# Nanobody mutations at the interface with RsmD

The target is the 16S rRNA (guanine(966)-N(2))-methyltransferase RsmD from Brochothrix thermosphacta.

Target sequence: MRVVAGSVRNHQLKAVPGDKTRPTTDKIKESMFNIIGPYFDGGKALDLFAGSGGLGIEALSRGIEETVFVDQAAPAIKIIQENIAKCHLEERAIVKKGEALQTLKQLGASGESYQLIFLDPPYNFHEMDALLIKIEELKMVTTSSIIIVEHEKTYELEDTIGGFKRFKQALYGITSLSFYELGE

Starting nanobody, numbered sequentially along the chain: EVQVVESGGGLVQPGGSLRLSCAASGFPQSFTIDWYAWYRQAPGNQHERVAIIRSTGKTIYRDSVKGRFTISRDNAKNTGYLQMNSLKSEDTAVYYCATLFTSDIPGVLALTYWGQGTQVTVSS

The predicted pose of the binder on its target:
Amino acid sequence: MRVVAGSVRNHQLKAVPGDKTRPTTDKIKESMFNIIGPYFDGGKALDLFAGSGGLGIEALSRGIEETVFVDQAAPAIKIIQENIAKCHLEERAIVKKGEALQTLKQLGASGESYQLIFLDPPYNFHEMDALLIKIEELKMVTTSSIIIVEHEKTYELEDTIGGFKRFKQALYGITSLSFYELGE
Amino acid sequence: EVQVVESGGGLVQPGGSLRLSCAASGFPQSFTIDWYAWYRQAPGNQHERVAIIRSTGKTIYRDSVKGRFTISRDNAKNTGYLQMNSLKSEDTAVYYCATLFTSDIPGVLALTYWGQGTQVTVSS
């Protein structure tokens, strides 16, 4: 996996051990950021199931000012920190070890809003609706924010979840990307 | 080949108006234009997004241009527009149109194309 575009493009990112991720991940990431960007002029991002940190680092490379990286797995936290250091992004990254919903509650208390939120949960995660509803309750987004959900195509998400409306869904093999924004 | 062509830039006095156009052509029938966006870059500065309009009709504006600029699109002509009113010296920049092409065919990647830019200069 590599940074596809922006200020740290072509940096190689280390993968979290034990996952057989295919090389086409860079292409899906490129397509995702073309849909939501392709470039940003500041703002904050949240990578709630960060894994290797690939999405959050790409956002930084493309102009997001600061990304919060969250994962509950210690091996993932180590890889996130190594990849951030490899790209010299330490001053623009906050790394938190924690469970997604608990960490959302902590982050929501700060009163910060995020331009981008990435939800790429592990296999068997079934609480996506609850995360979106909590994000809205905590006022963690604005009308210009986008939530990106990566999920298996067989796990169907609703077009409307709370105040969020899906404005796009893209299919890449067995993977679906769903793009949500606050409705009017 | 896919082409994205901006027009409508120029020199204008403070308080004046310009209308930028972004014409897209040469893309396959299986693609549609999902969004038009206008970016701008002044010398020595990073690029910044000025406005975006999605196929849903949703518009988002940079705070510094809200109330002065209006983004729109004509899907029949595959053209996006930026109406810029009450122009200020700080609006001086090269303005770039970006477009997103998408397809409903599974596995087809979303593609961004950029115009060459059009200069907007606001000076007395």
């Amino acid at each position: 996996m590599r940074v596809v575009a922006g200020s740290v493009r072509n940096h190689q990112l280390k993968a979290v051990p034990g996952d057989k991720t295919r090389p086409t991940t860079d292409k899906i990431k490129e397509s995702m950021f073309n849909i939501i960007g392709p470039y940003f002029d500041g703002g904050k991002a949240l990578d709630l199931f960060a894994g290797s940190g690939g999405l959050g680092i790409e956002a930084l490379s493309r102009g997001i000012e600061e990304t919060v990286f969250v994962d509950q797995a210690a091996p993932a936290i180590k890889i996130i920190q190594e990849n951030i250091a490899k790209c010299h992004l330490e001053e623009r990254a906050i790394v938190k070890k924690g469970e997604a919903l608990q960490t959302l509650k902590q982050l929501g208390a700060s009163g910060e809003s995020y331009q981008l939120i990435f939800l790429d949960p592990p296999y068997n995660f079934h609480e996506m609706d609850a995360l979106l509803i909590k994000i809205e309750e905590l006022k963690m987004v604005t009308t210009s924010s986008i939530i990106i959900v990566e999920h298996e195509k067989t796990y169907e998400l609703e077009d409307t979840i709370g105040g969020f409306k899906r404005f796009k869904q893209a299919l890449y093999g067995i993977t679906s990307l769903s793009f949500y924004e606050l409705g009017e | 080949e896919v082409q994205v062509v901006e027009s409508g830039g120029g020199l204008v006095q403070p308080g004046g108006s310009l209308r930028l156009s972004c014409a897209a052509s040469g893309f396959p029938q299986s693609f549609t234009i999902d969004w038009y966006a206008w970016y701008r870059q002044a010398p020595g500065n990073q690029h910044e997004r000025v406005a975006i309009i999605r196929s849903t009709g949703k518009t988002i504006y940079r705070d510094s241009v809200k109330g002065r600029f209006t983004i729109s699109r004509d899907n029949a002509k595959n053209t996006g527009y930026l109406q810029m009113n009450s122009l200020k010296s700080e609006d001086t920049a090269v303005y770039y149109c970006a477009t997103l092409f998408t397809s409903d065919i599974p596995g087809v990647l979303a593609l961004t194309y950029w115009g060459q830019g059009t200069q907007v200069t606001v000076s007395s």

All structures and outcomes described here are computed predictions, and none has been tested experimentally.

## Round 1: L100I+L109T

The variant L100I+L109T is predicted to bind more loosely than the starting design, which remains the current lead. In CDR3, L100 packs against target N34 and I35, whereas isoleucine keeps only N34. Binder L109 lies against target K27, S31 and Y172, but the smaller, polar threonine reaches only S31. Binder A110 gains contact with that serine, apparently too little to compensate, although the effects of the two mutations cannot be separated.

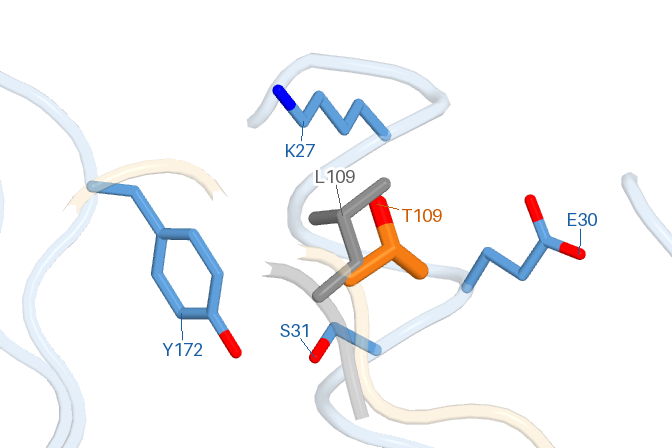
L109T beside target K27, S31 and Y172, with the old side chain gray, the new one orange and target residues blue. Each close-up shows one of several predicted models, with close polar atoms joined by dashes; the description keeps to bonds found in a majority of the models.

## Round 2: K58Q

Under K58Q, the interface is expected to become much weaker. This CDR2 lysine forms a salt bridge with target E181 and hydrogen bonds to the backbone of target T143 and L182. Glutamine offers only a hydrogen bond to E181, and binder R54 also loses its salt bridge to that glutamate. This acidic site seems to need positively charged partners.

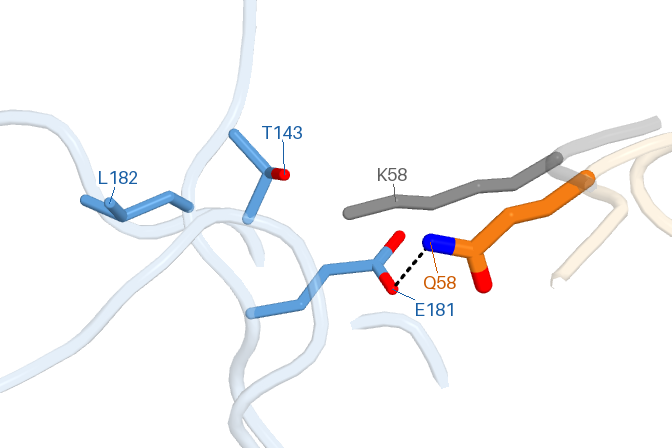
K58Q with target T143, E181 and L182.

## Round 3: L109I

With L109I, the nanobody is predicted to rank alongside the current lead as a binder, and leucine is retained. Isoleucine preserves the CDR3 contacts with target K27, S31 and Y172, suggesting that a hydrophobic side chain of equal size serves here despite different branching.

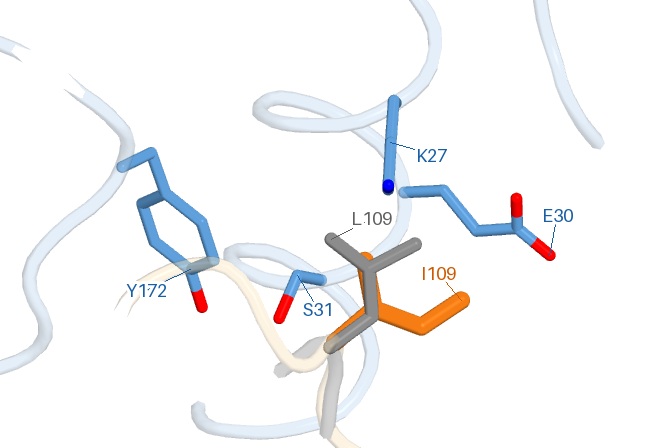
L109I with target K27, S31 and Y172.

## Round 4: R54V

In terms of predicted binding, R54V makes the nanobody far inferior to the current lead. The CDR2 arginine rests against target F167 and forms a salt bridge with target E181. Valine has neither its reach nor its charge, a plausible cause, but the variant cannot be placed reliably on the target, so its contacts are unknown.

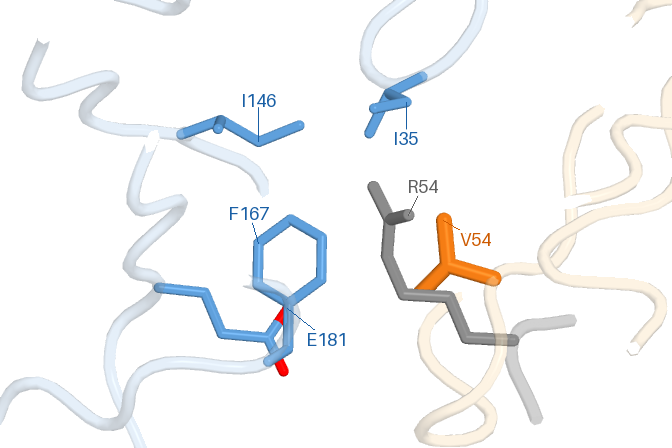
R54V with target I35, I146, F167 and E181.

## Round 5: S30I

If S30I is made, binding is expected to be better, and this variant becomes the current lead. Neither serine nor isoleucine at this CDR1 position touches the target consistently, so the contacts do not explain the gain. An indirect effect on loop shape is possible.

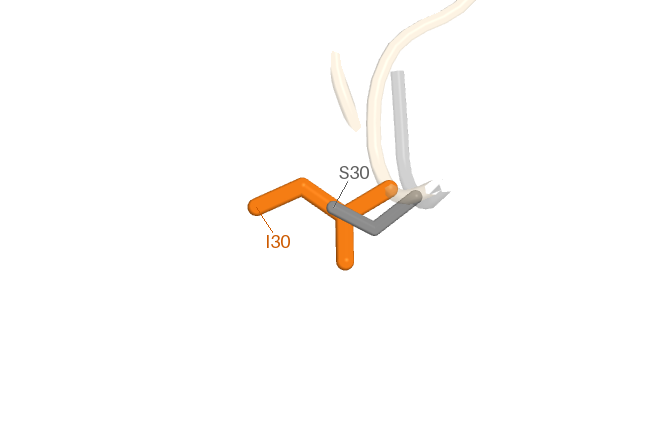
S30I, with no target residue near enough to be drawn.

## Round 6: G107Y

The G107Y variant is computed to bind more loosely than the current lead. Binder G107, in CDR3, forms a backbone-to-backbone hydrogen bond with target L171. Tyrosine keeps this bond and adds packing against target Y172, while target D41 loses contact with binder E48 and gains a backbone hydrogen bond from binder R49. The added contacts may fail to offset the loss of glycine's conformational freedom.

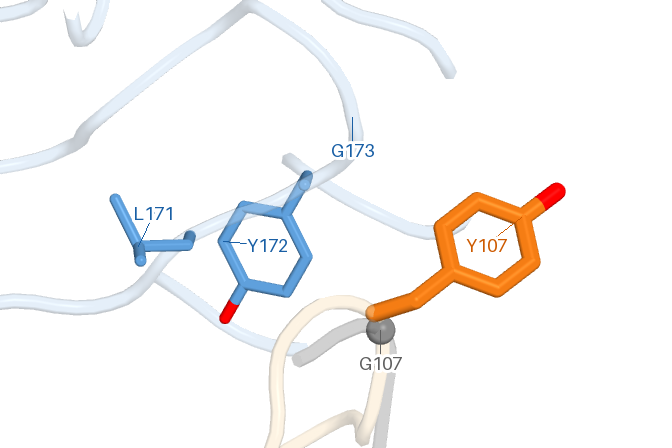
G107Y with target L171, Y172 and G173.

## Round 7: T102S

Under T102S, the modelled interface becomes neither stronger nor weaker, and threonine stays. In the current lead, this CDR3 residue only grazes target K168. Serine forms a hydrogen bond to that lysine, but binder D34 stops packing against it, so the changes may cancel.

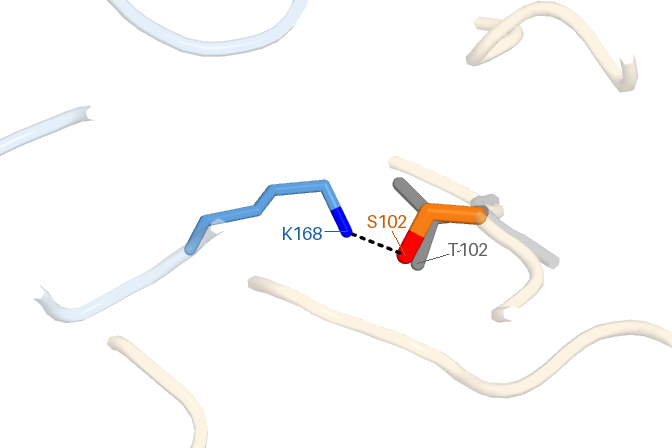
T102S with target K168.

## Round 8: G107A

With G107A, the nanobody is expected to rank below the current lead as a binder. The backbone bond to target L171 survives, while binder E48 again loses contact with target D41. Since even a methyl group is unfavorable, CDR3 may rely on a backbone geometry that glycine adopts most easily.

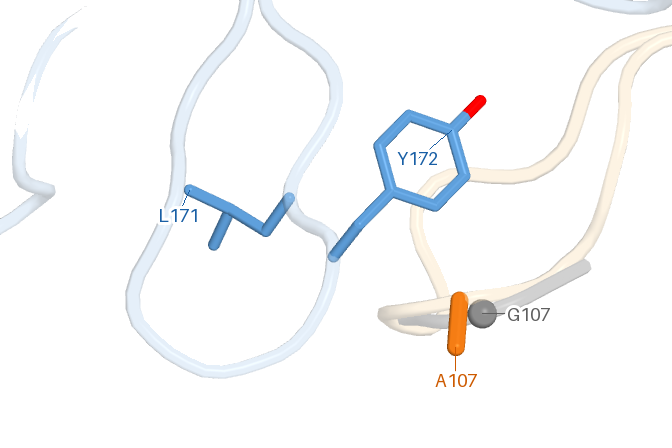
G107A with target L171 and Y172.

## Round 9: I60L+T102N

For binding the target, I60L+T102N is predicted to be far inferior to the current lead. In CDR2, leucine packs against target S144 as isoleucine does. In CDR3, asparagine keeps threonine's marginal contact with target K168 and also brushes target I35. Elsewhere, packing is lost between binder D34 and target K168, and between binder E48 and target D41. These modest changes do not readily explain so large a decline, and neither mutation can be blamed alone.

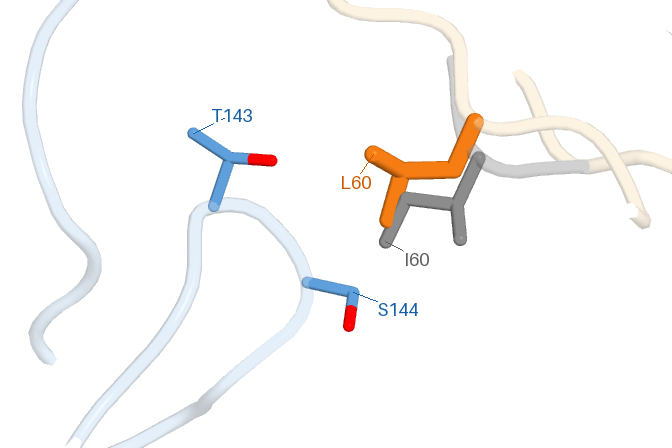
I60L with target T143 and S144.

## Round 10: L100Y

If L100Y is made, computed binding is much poorer. The CDR3 leucine sits against N34 and I35 on a target helix, whereas the tyrosine variant has no dependable modelled arrangement with the target. A rigid ring with a polar tip may fit poorly in this space.

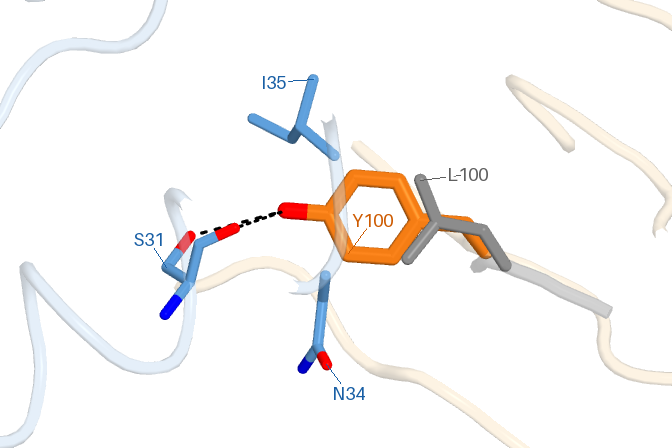
L100Y with target S31, N34 and I35.

## Round 11: V108W

The V108W variant is predicted to be a looser binder than the current lead. Both side chains at this CDR3 position only skim target Y172, so the larger ring adds little directly. Elsewhere, binder W35 gains a hydrogen bond to the backbone of target N34, and binder Y39 exchanges its bond to the backbone of target G37 for packing against target P38 and Y39. Binder D34 and E48 lose their packing against target K168 and D41, respectively. The added bulk may shift how the whole nanobody sits.

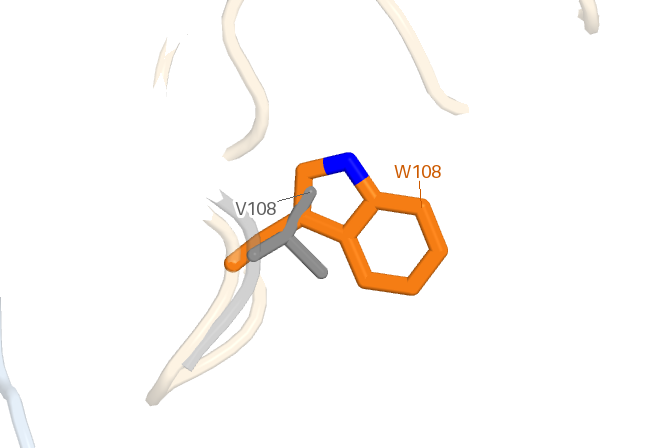
V108W, with no target residue close enough to be shown.

## Round 12: K58H

Under K58H, the interface is expected to weaken. Histidine still lies against target E181, but lacks lysine's salt bridge to it and the hydrogen bond to the backbone of target T143. Histidine is shorter and mostly uncharged at neutral pH, so this result, like K58Q, points to a need for a long, positive side chain.

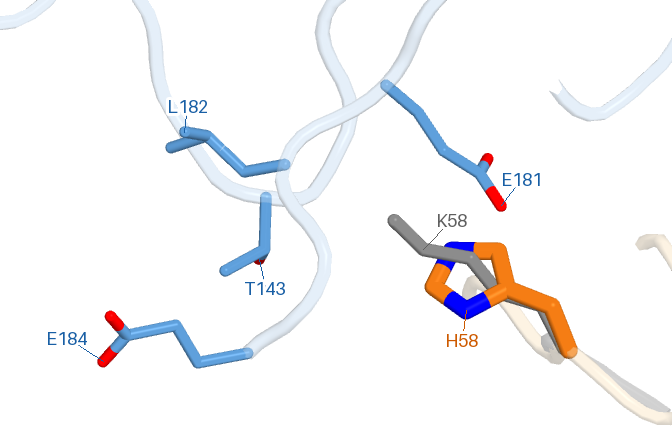
K58H with target T143, E181 and L182.

## Round 13: G107R+L109I

With G107R+L109I, the nanobody ranks far below the current lead in predicted binding. Arginine retains the backbone bond to target L171, but binder I109 now touches only target S31, giving up K27 and Y172. L109I alone is neutral in round 3, and the other replacements of G107 are unfavorable. Suspicion therefore falls on the arginine or its combination with isoleucine, although G107R is not tested alone.

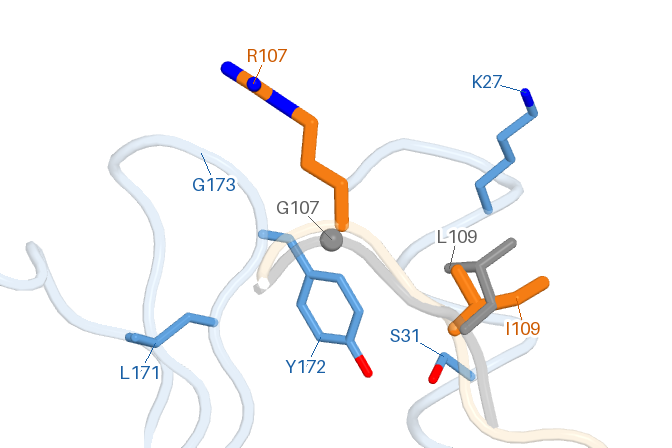
G107R+L109I with target K27, S31, L171 and Y172.

## Round 14: L100M+L109W

In terms of modelled binding, L100M+L109W makes the nanobody superior to the current lead, and both mutations are carried forward. Binder M100 keeps contact with target I35 but releases target N34, which gains a hydrogen bond with binder T112. Binder W109 retains target K27, S31 and Y172 and also reaches I28. The broad indole may cover more of the helix, and flexible methionine may fit where tyrosine seems not to, but neither can be credited separately.

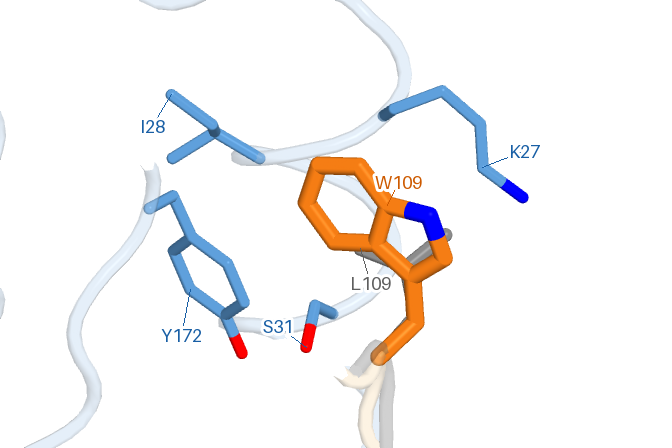
L109W with target K27, I28, S31 and Y172.

## Round 15: T112V

If T112V is made, binding is predicted to be better, and the variant becomes the current lead. The CDR3 threonine forms a hydrogen bond with target N34 and touches target P38, whereas the similarly sized, nonpolar valine packs against N34. Binder W35 gains a hydrogen bond to the backbone of target N34, and the backbone of binder R49 gains one to target D41. Each bond also appears in an unfavorable variant, so the benefit may depend on how valine seats the loop.

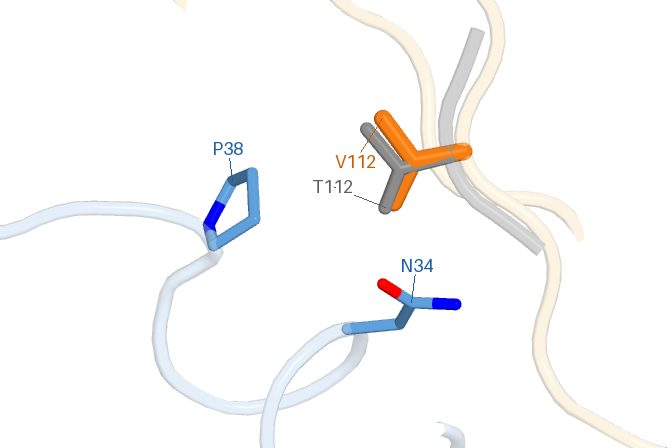
T112V with target N34 and P38.

## Round 16: R54G

The R54G variant is expected to bind far more loosely than the current lead, so arginine stays. Binder R54 here forms a hydrogen bond to the backbone of target I35, besides contacting target F167 and pairing with target E181. Glycine has no side chain for these roles, and the variant finds no reliable placement. Together with R54V, this suggests that the arginine anchors the interface.

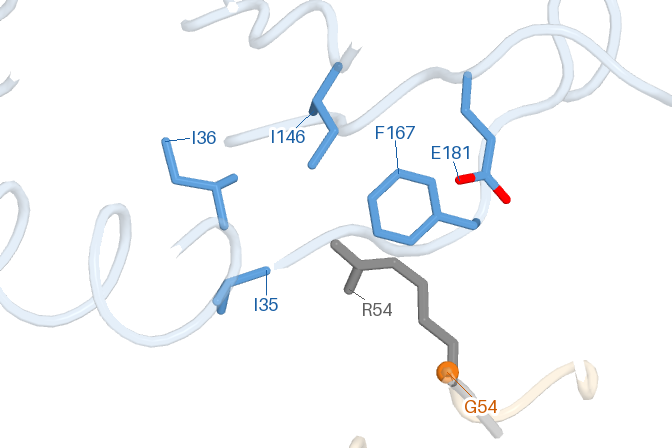
R54G laid onto the earlier design's pose, with target I35, F167 and E181.

## The design carrying S30I+L100M+L109W+T112V

The best design overall carries S30I+L100M+L109W+T112V. It is predicted to bind far better than the starting nanobody, and its interface is modelled with confidence.

Final sequence: EVQVVESGGGLVQPGGSLRLSCAASGFPQIFTIDWYAWYRQAPGNQHERVAIIRSTGKTIYRDSVKGRFTISRDNAKNTGYLQMNSLKSEDTAVYYCATMFTSDIPGVWALVYWGQGTQVTVSS

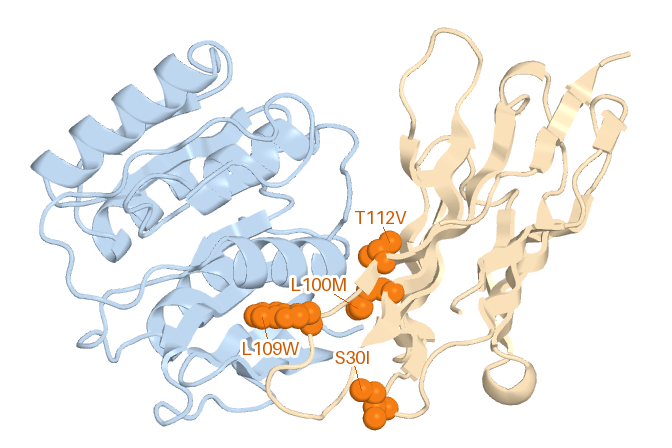
The whole final complex, with the target pale blue, the binder pale orange and side chains that differ from the start as orange spheres.

## What RsmD asks of a binder

The predictions favor long, positive side chains at binder positions 54 and 58, where arginine and lysine both pair with target E181. Along the target helix from K27 to I35, they favor hydrophobic CDR3 residues: flexible M100 together with broad W109, and compact V112. Glycine is preferred at binder position 107, whose backbone bonds to target L171, and isoleucine at position 30 for reasons the contacts do not reveal.

The predictions disfavor shortening or neutralizing binder R54 or K58, adding a side chain at 107, and placing tyrosine at 100 or tryptophan at 108. The pairs L100I+L109T and I60L+T102N are also best avoided. An added contact alone, as G107Y shows, does not ensure tighter predicted binding.